# Side-chain swaps in a minibinder against a bacterial antitoxin

The target is a bacterial antitoxin: MKSMSAKEAKNGFGLLLDTARAEPVVIEKHGRPVVVVLSVEQYQRLTGDKEDRTTEMPEGQPAKT

The starting minibinder is: SKRYYEFAFILNKDYDYSDEPGGVFSFSGVFKPDKKGKKKAPVSFKISVKDEPITATATDADGKPAPTRFTKDKNGNWIIAFAFEN

Predicted starting complex, target first:
């Protein structure tokens, strides 16, 4: 698992996501975890939940709860 | 055909966001879906702890809004997905 500071993640968002494609990245601030970023495929593997994603739903309204 | 690049952003719900200036933790930047990609798709999102509006926007290579999806898992963590055209 890779860690990045909040400042590093804000300055290198592309690097954050590129790294997160390979392994989970924890974003820390003051030594405390704030957010963990990982691919959905890896998230499903860790949780045992498998989701088959397709692109049938282009969306103009992104908010969903 | 269109493809989605999906990333789970697992927020630490026990983190005290009141320490953040203005109660906002956000970042933005450019994501390149592959190294051979000819265009970059800027992606930004904001996590606001005051009012709990989580927003994420993505623009495609033409500068238009790209589709995004937001879900919560059973632990209250946000999963954010956005689409890129290949």
């Amino acid at each position: 698992m890779k860690s990045m500071s909040a400042k590093e993640a804000k300055n290198g968002f592309g690097l954050l996501l590129d790294t997160a494609r390979a392994e989970p990245v924890v974003i820390e601030k003051h030594g405390r975890p704030v957010v963990v970023v990982l691919s959905v495929e890896q998230y499903q593997r860790l949780t045992g939940d498998k989701e088959d994603r397709t692109t049938e739903m282009p969306e103009g309204q992104p908010a969903k709860t | 055909s269109k493809r989605y690049y999906e990333f789970a952003f697992i927020l630490n719900k026990d983190y005290d966001y009141s320490d953040e200036p203005g109660g906002v933790f956000s970042f933005s930047g450019v994501f390149k879906p592959d190294k051979k990609g000819k265009k970059k798709a800027p992606v930004s999102f904001k996590i606001s702890v005051k009012d709990e509006p989580i927003t994420a926007t993505a623009t495609d290579a033409d500068g238009k809004p790209a589709p995004t999806r937001f879900t919560k898992d059973k632990n209250g963590n946000w999963i954010i997905a956005f689409a890129f055209e290949n």

Every structure and binding outcome here is a computed prediction, and none has been measured.

Round 1. The binder's Glu6 and Phe7, on strand 1, touch target Val40 and Arg53, and Leu17, Ala20, Arg21 and Val37, respectively, while its loop residue Tyr17 meets target Val34. Do E6W, F7S and Y17R improve or spoil predicted binding? Result: They spoil it badly. No reliable pose emerges. Stripping the Phe7 ring from a largely hydrophobic patch is one plausible cause.

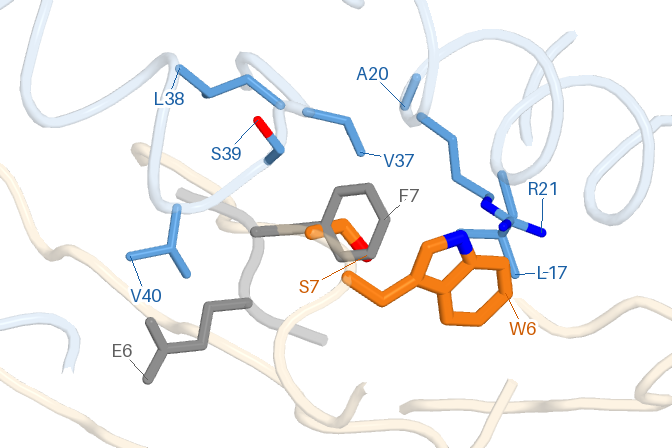
F7S and E6W near target Leu17, Arg21 and Val40, with old side chains gray, new ones orange and target residues blue. The close-ups each come from a single predicted structure, whose polar contacts are dashed; some don't hold up in repeat predictions, and the text doesn't count them.

Round 2. Binder Arg3, in the N-terminal loop, has no lasting contact, while Glu6 forms a salt bridge with target Arg53 and leans on Val40. With R3A and E6A, does predicted binding drop? Result: No, it holds about steady, and the baseline stays. Ala6 keeps only the backbone hydrogen bond to Val40, suggesting that the glutamate side chain adds little.

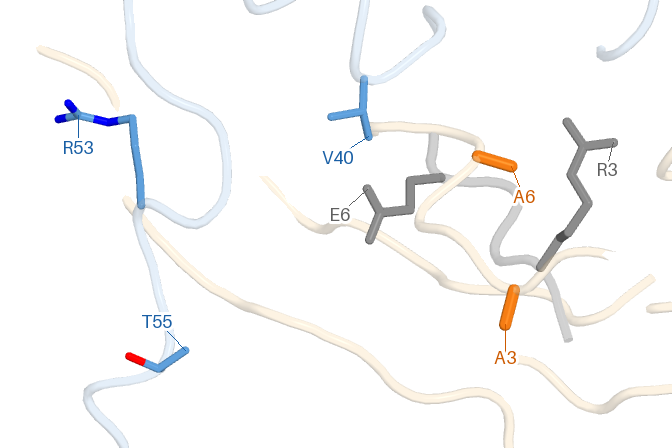
E6A and R3A with target Val40, Arg53 and Thr55.

Round 3. Binder Phe9 covers target Val35 and Val37, and Phe27 on strand 2 meets target Lys10, Phe13, Leu16 and Ile27. The binder's Asp34 has no regular partner, and its Arg69 sits near target Arg53. Does a variant with F9I, F27E, D34N and R69K retain less predicted affinity than the baseline? Result: Yes, it retains less. Lys69 reaches target Pro58, but Ile9 and Glu27 only graze the surface, so lost aromatic packing is the likely cost.

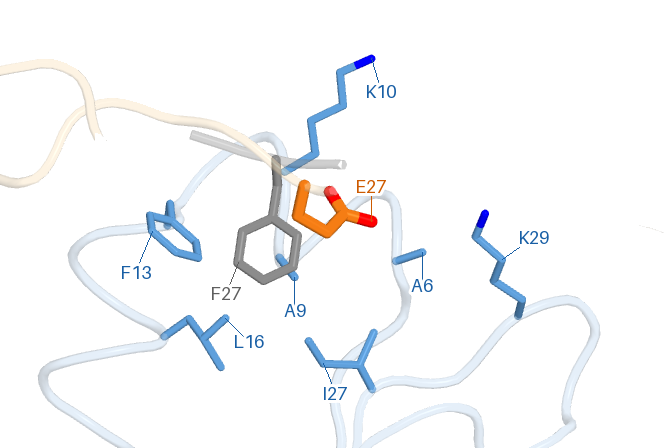
F27E beside target Lys10, Phe13, Leu16 and Ile27.

Round 4. Binder Leu11, on strand 1, rests on target Val35, while Ala81 on strand 6 makes no consistent contact. What is the predicted outcome of L11Y and A81F? Result: An improvement, and both swaps enter the baseline. Tyr11 still meets Val35, Phe81 lies against target Val40 and Tyr43, and binder Phe9 gains target Leu17. The ring at 81 probably fills space that alanine cannot, though neither swap is tested alone.

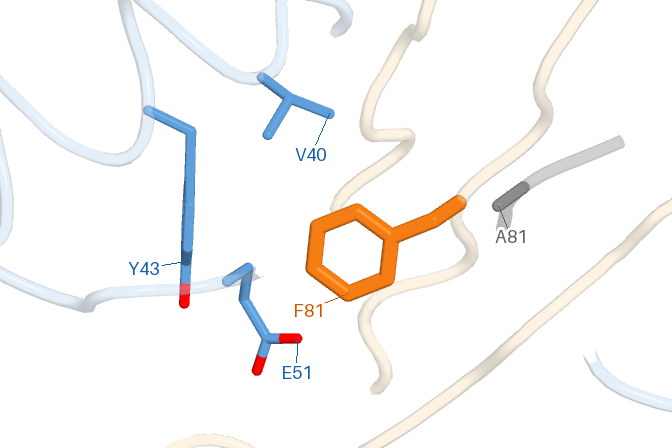
A81F with target Val40, Tyr43 and Glu51.

Round 5. Binder Glu6 pairs with the backbone of target Val40. On strand 2, Phe27 touches target Ala9, Lys10, Phe13, Leu16 and Ile27, and Phe31 touches Gly14, Leu17 and Asp18. Do E6D, F27L and F31W help or harm modelled binding? Result: They help, and all three carry forward. Asp6 keeps the backbone bond, and Leu27 gives up Leu16 and Ile27. Trp31 spreads onto target Phe13 and Arg21 and hydrogen-bonds to Asp18, so its larger ring and NH group may outweigh that loss.

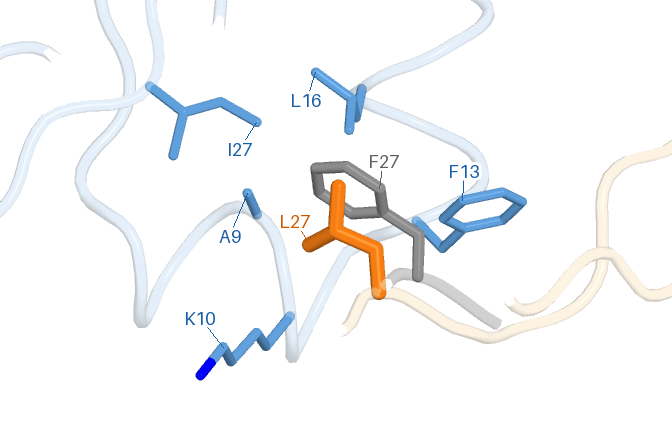
F27L among target Ala9, Lys10, Phe13, Leu16 and Ile27.

Round 6. The binder's loop residues Tyr4 and Tyr5 lie along the target's tail, at Thr55 to Met57. Its Asp19 brushes target Lys29, and its Phe25 meets target Ala6, Lys10 and Val34. Does predicted binding fall with Y4D, Y5F, D19T and F25H? Result: Yes, it falls. The binder shifts, Phe5 skims target Val40, and the other three new residues have no stable contact. Trading two large rings for more polar groups probably costs packing.

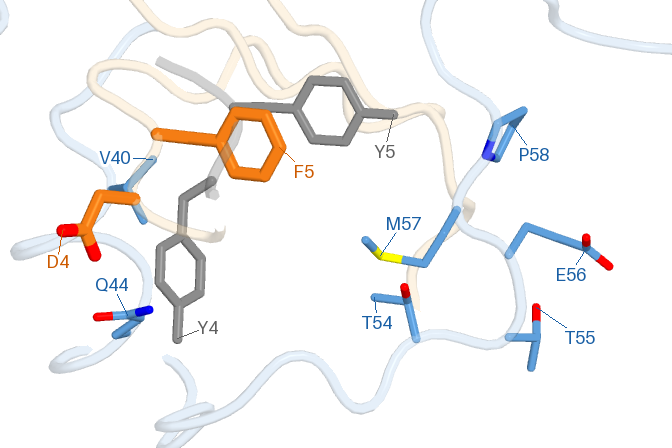
Y5F and Y4D near target Val40, Thr55, Glu56 and Met57.

Round 7. Binder Lys2 forms a salt bridge with target Glu56, and its neighbors Arg3 and Tyr4 also hold the tail. Gly29, on strand 2, grazes target Phe13. Do K2Y, R3E, Y4T and G29Y leave less computed affinity than the baseline has? Result: Yes, they leave less. In a shifted pose, Tyr2 reaches the target's Val40 helix and Asp49, and Tyr29 meets Phe13. Binder positions 3 to 5 release the tail, which may outweigh those gains.

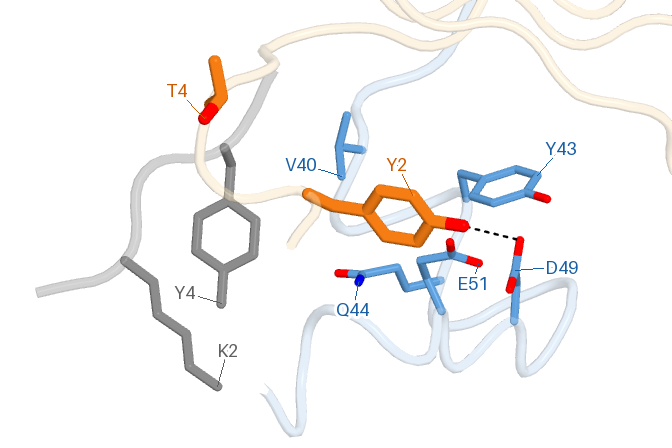
K2Y and Y4T near target Val40, Tyr43, Gln44 and Asp49, with the old binder laid onto the new pose.

Round 8. Binder Lys2 and Tyr4 touch the target's tail. Ala8, on strand 1, pairs with the backbone of target Leu38 and touches Tyr43, as does binder Phe81. How are K2E, Y4I, A8L and F81S predicted to affect binding? Result: A large reduction. With no dependable pose, the reason is a guess: leucine may crowd the paired strands while serine removes nearby hydrophobic cover.

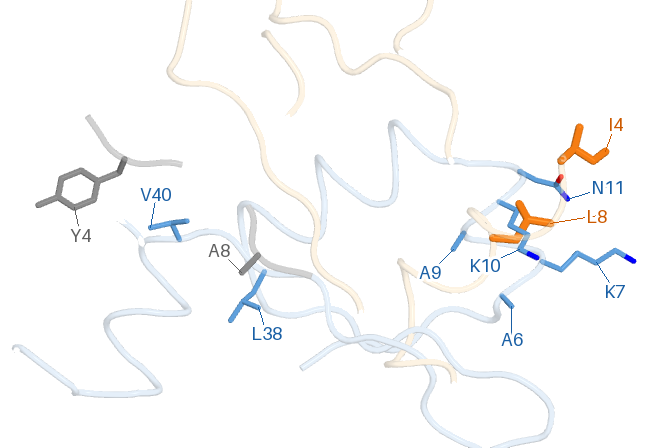
A8L and Y4I with target Lys10, Leu38 and Val40, the variant laid onto the earlier pose.

Round 9. Just past strand 1, binder Asn12 hydrogen-bonds to the backbone of target Pro33 and Val34. Binder Ser28 lightly touches target Lys10 and Phe13, and binder Lys74 brushes target Asp49. Do N12L, S28W and K74H improve or spoil modelled binding? Result: They spoil it severely. The complex has no convincing arrangement. Leucine cannot make asparagine's side-chain hydrogen bond, and tryptophan may be too bulky, so either could contribute.

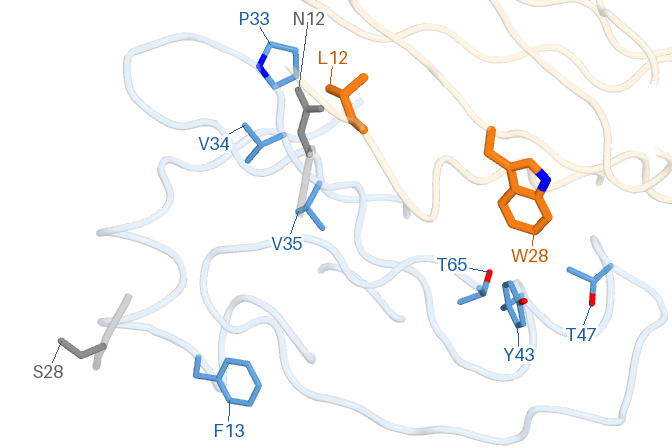
N12L and S28W with target Phe13, Pro33, Val34 and Val35.

Round 10. Binder Tyr4 rests on target Thr55 and Glu56, while Asp6 and Ala8 make backbone bonds to target Val40 and Leu38. With Y4W, D6L and A8I, does computed binding drop? Result: Yes, steeply. Ile8 touches target Tyr43, but the pose moves and both backbone bonds vanish. Larger side chains at 6 and 8 may be prying the strands apart.

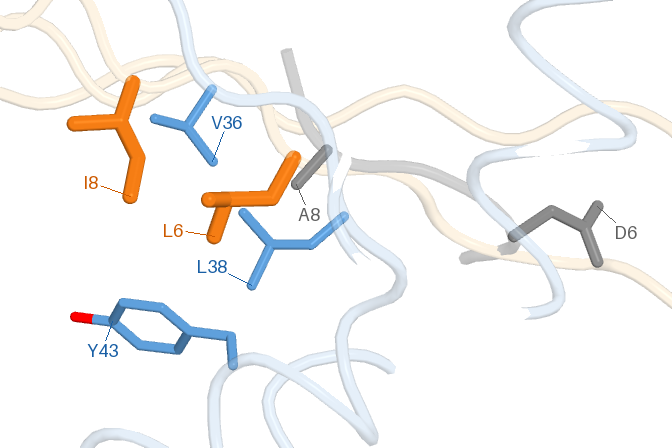
A8I and D6L near target Val36, Leu38 and Tyr43, with the old binder laid onto the new pose.

Round 11. Binder Phe7 sits against target Leu17, Ala20 and Arg21. On strand 5, Arg69 bonds to the backbone of target Arg53 and Thr54, and on strand 6, Phe81 covers target Val40, Tyr43, Thr54 and Thr55. Does a variant with F7W, R69H and F81S keep less predicted affinity? Result: Yes, far less. The pose shifts, and although Trp7 holds its patch, His69 and Ser81 make only glancing contact, which makes them the likelier culprits.

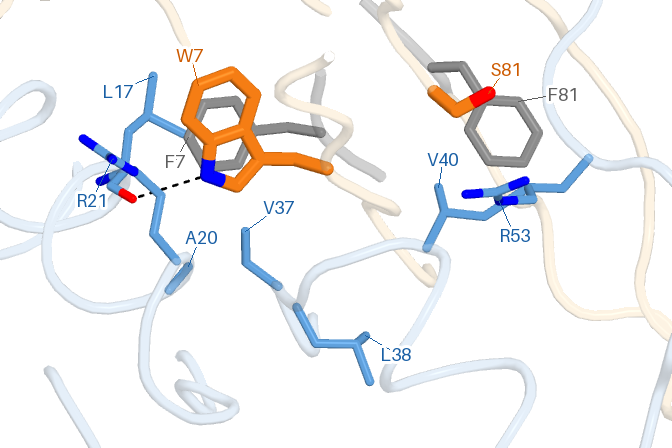
F7W and F81S with target Leu17, Ala20, Arg21 and Val40.

Round 12. Binder Phe25, on strand 2, touches target Ala6, Lys10 and Val34, while Phe70 on strand 5 has no regular target partner. What is the computed outcome of F25M and F70V? Result: An improvement, giving a new baseline. Met25 keeps only Lys10, and some contacts elsewhere fade. However, binder Ser28 gains backbone bonds to target Lys10 and Phe13, and binder Asp19 a salt bridge to target Lys29. Flexible methionine may let strand 2 settle closer, though Val70 could also matter.

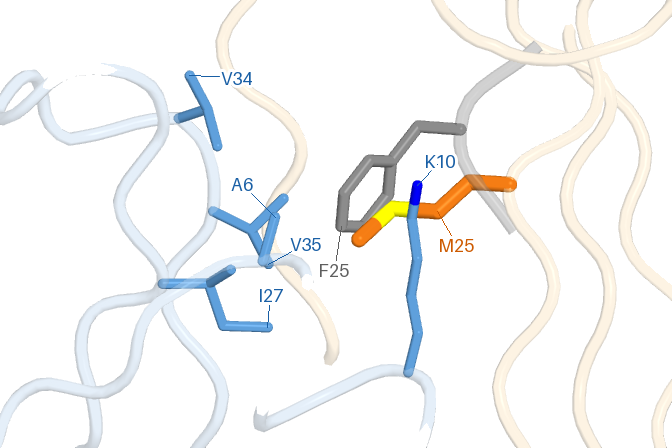
F25M beside target Ala6, Lys10 and Val34.

Round 13. Binder Arg3 and Tyr5 make backbone bonds to target Met57 and Thr55, and binder Phe81 spans target Val40, Tyr43 and the tail. Are R3W, Y5M and F81Y expected to strengthen or weaken binding? Result: They weaken it greatly. The binder moves, Trp3 and Met5 hardly reach the target, and Tyr81 keeps only Val40. A looser tail and a hydroxyl in a hydrophobic spot are both plausible causes.

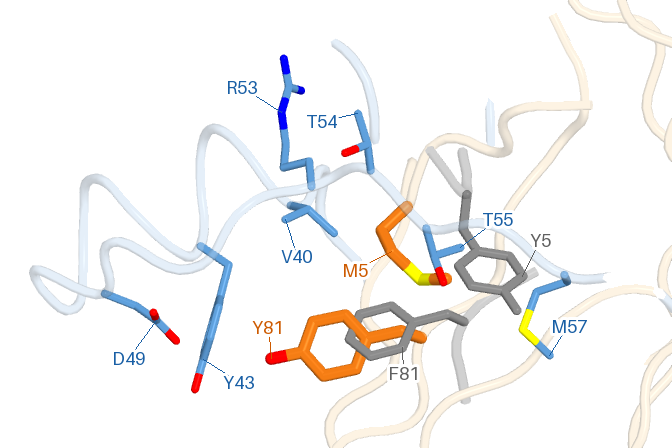
Y5M and F81Y with target Val40, Tyr43, Thr55 and Met57.

Round 14. Binder Phe9 lies on target Val35 and Val37. On strand 2, Ser26 skims target Lys10, and Leu27 meets Ala9, Lys10 and Phe13. Does predicted binding decline with F9M, S26P and L27F? Result: Yes, it declines. Met9 loses Val35, and Phe27 reaches target Leu16, Ile27 and Val35 but leaves Lys10 and Phe13. Proline, which lacks a backbone NH, may distort the strand that positions this ring.

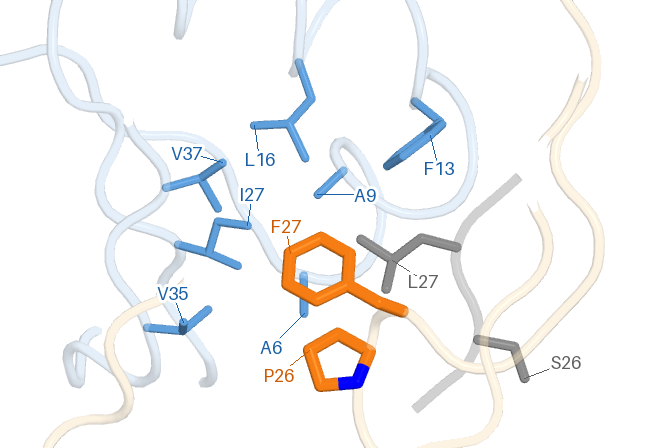
L27F and S26P near target Ala9, Leu16, Ile27 and Val35.

Round 15. Binder Lys2 pairs with target Glu56 but sits near the like-charged Arg53. Binder Asp6 bonds to the backbone of target Val40, Tyr11 grazes target Val34, and Leu27 touches target Ala9, Lys10 and Phe13. Do K2Y, D6N, Y11L and L27F leave less modelled affinity? Result: No, the variant holds more and becomes the baseline. Tyr2 rests on target Val40 and Gln44, Asn6 keeps the backbone bond, Leu11 meets target Val35, and Phe27 adds target Leu16 and Ile27. Fuller packing and less repulsion probably share the credit.

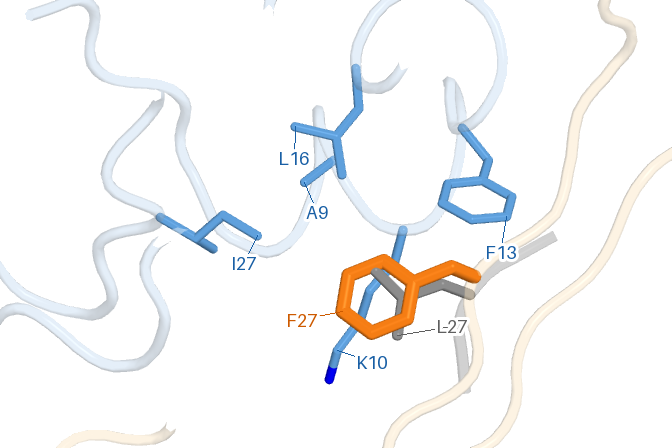
L27F among target Ala9, Lys10, Phe13, Leu16 and Ile27.

Round 16. The binder's N-terminal Ser1 brushes target Thr54, and its Leu11 covers target Val35. What do S1K and L11K do to predicted binding? Result: They reduce it. Lys1 finds no lasting partner, and Lys11 only grazes target Val34. Tail contacts return, but binder Tyr2 leaves its site. A charged side chain at 11 is probably a poor match for valine.

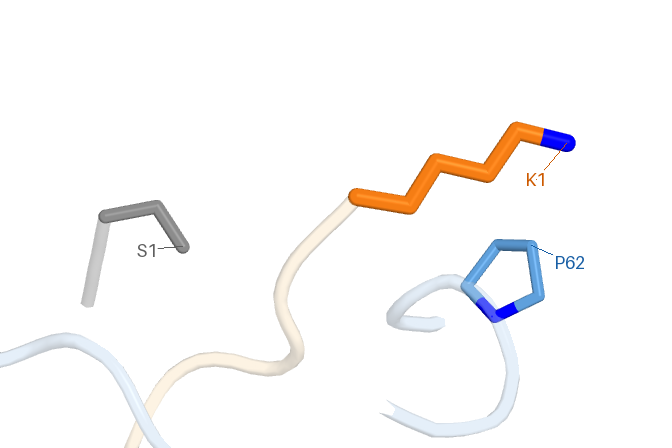
S1K and target Pro62, with the old binder laid onto the new pose.

Round 17. Binder Ser26 just reaches target Lys10, and Val43 on strand 3 touches target Phe13. Do S26Y and V43I improve or spoil computed binding? Result: They seem to do neither, so the baseline stands. Tyr26 remains on the fringe, and Ile43 adds target Leu17 without evident benefit, perhaps because other binder residues already cover it.

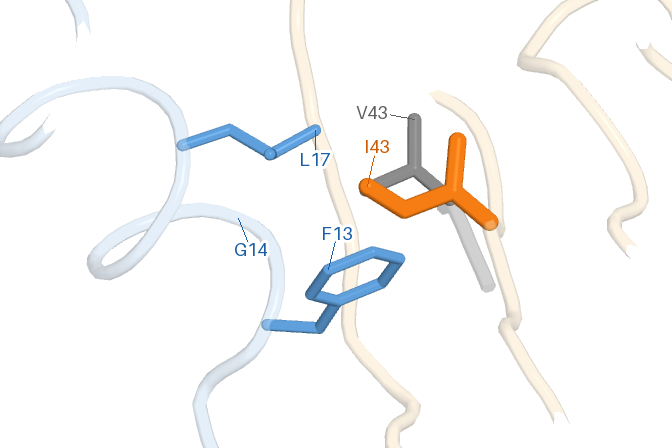
V43I beside target Phe13, Gly14 and Leu17.

Round 18. Binder Tyr2 meets target Val40 and Gln44, Tyr4 has no fixed partner, and Ala8 pairs with target Leu38. Binder Trp31 lies on target Gly14, Leu17 and Arg21 and bonds to Asp18. With Y2K, Y4R, A8V and W31F, does modelled binding drop? Result: Yes, it drops. Val8 keeps its backbone bond and adds packing, while Arg4 makes only faint contact. Likelier costs are Lys2 approaching the positive target Arg53 and Phe31 losing the Asp18 hydrogen bond.

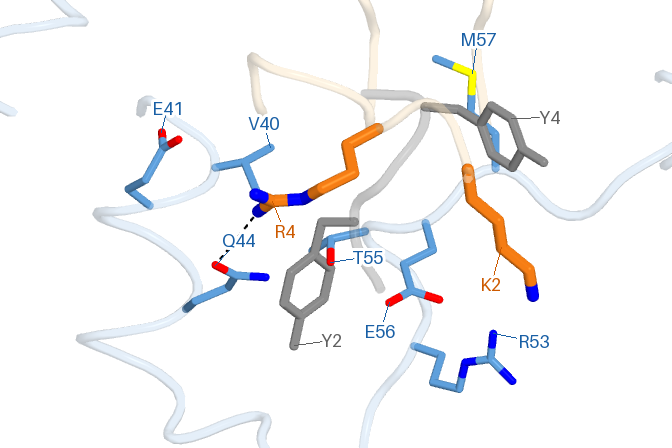
Y2K and Y4R near target Val40, Gln44 and Arg53, with the old binder laid onto the new pose.

Round 19. Binder Asp19 forms a salt bridge with target Lys29, and binder Phe27 fills the patch around target Phe13 and Leu16. The binder's Arg69 bonds to the backbone of target Arg53, and its Phe82 touches target Leu17. Does a variant with D19Y, F27E, R69L and F82Q retain less predicted affinity? Result: Yes, far less. No trustworthy pose remains. As in round 3, a charge at hydrophobic position 27 is a suspect, though all four swaps alter interface residues.

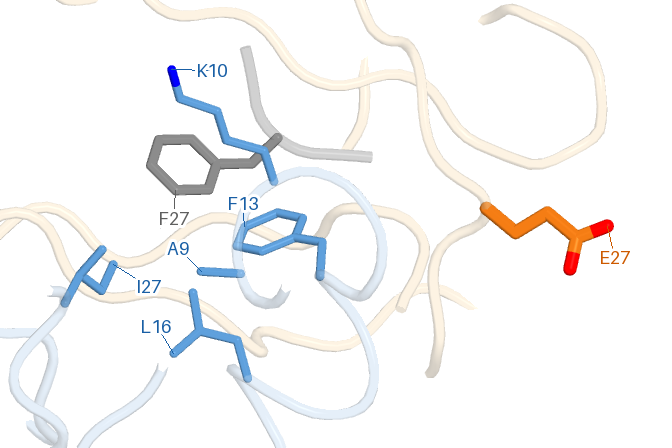
F27E near target Lys10, Phe13, Leu16 and Ile27, with the variant laid onto the earlier pose.

The best design is the baseline from round 15, predicted to bind far better than the start. It carries K2Y, E6N, F25M, F31W, F70V and A81F, with binder positions 11 and 27 back at their starting residues.

Its sequence is: SYRYYNFAFILNKDYDYSDEPGGVMSFSGVWKPDKKGKKKAPVSFKISVKDEPITATATDADGKPAPTRVTKDKNGNWIIFFAFEN

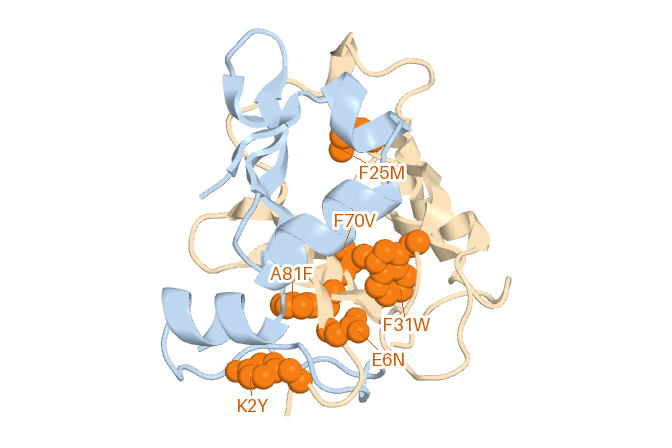
The whole final complex, with the target pale blue, the binder pale orange and side chains that differ from the start as orange spheres.

What does this target want from a binder? The predictions favor a strand whose backbone, at binder positions 6, 8, 10 and 12, pairs with target Val40, Leu38, Val36 and Val34. Position 6 accepts alanine or a modest polar side chain, and Asn12 adds a hydrogen bond of its own. Alanine looks safest at 8, although larger residues appear there only alongside other swaps.

They also favor hydrophobic cover on both sides of that strand. On one side, binder Phe7, Phe9, Leu11 and Phe27 cover target Val35, Val37 and the helix bearing Phe13 and Leu17, with leucine also tolerated at 27. Flexible Met25 sits at the edge, and Trp31 offers a hydrogen bond to target Asp18. On the other side, binder Ile10, Ile79 and Phe81 gather around target Tyr43, with binder Tyr2 on target Val40. At the rim, the binder's acidic Asp19 and Glu20 meet target Lys29.

The predictions disfavor variants with a charge at binder position 11 or 27, serine at 7, serine or tyrosine at 81, bulky hydrophobic residues at 6 and 8, or proline in strand 2. Each of those warnings is inferred from swaps made in combination.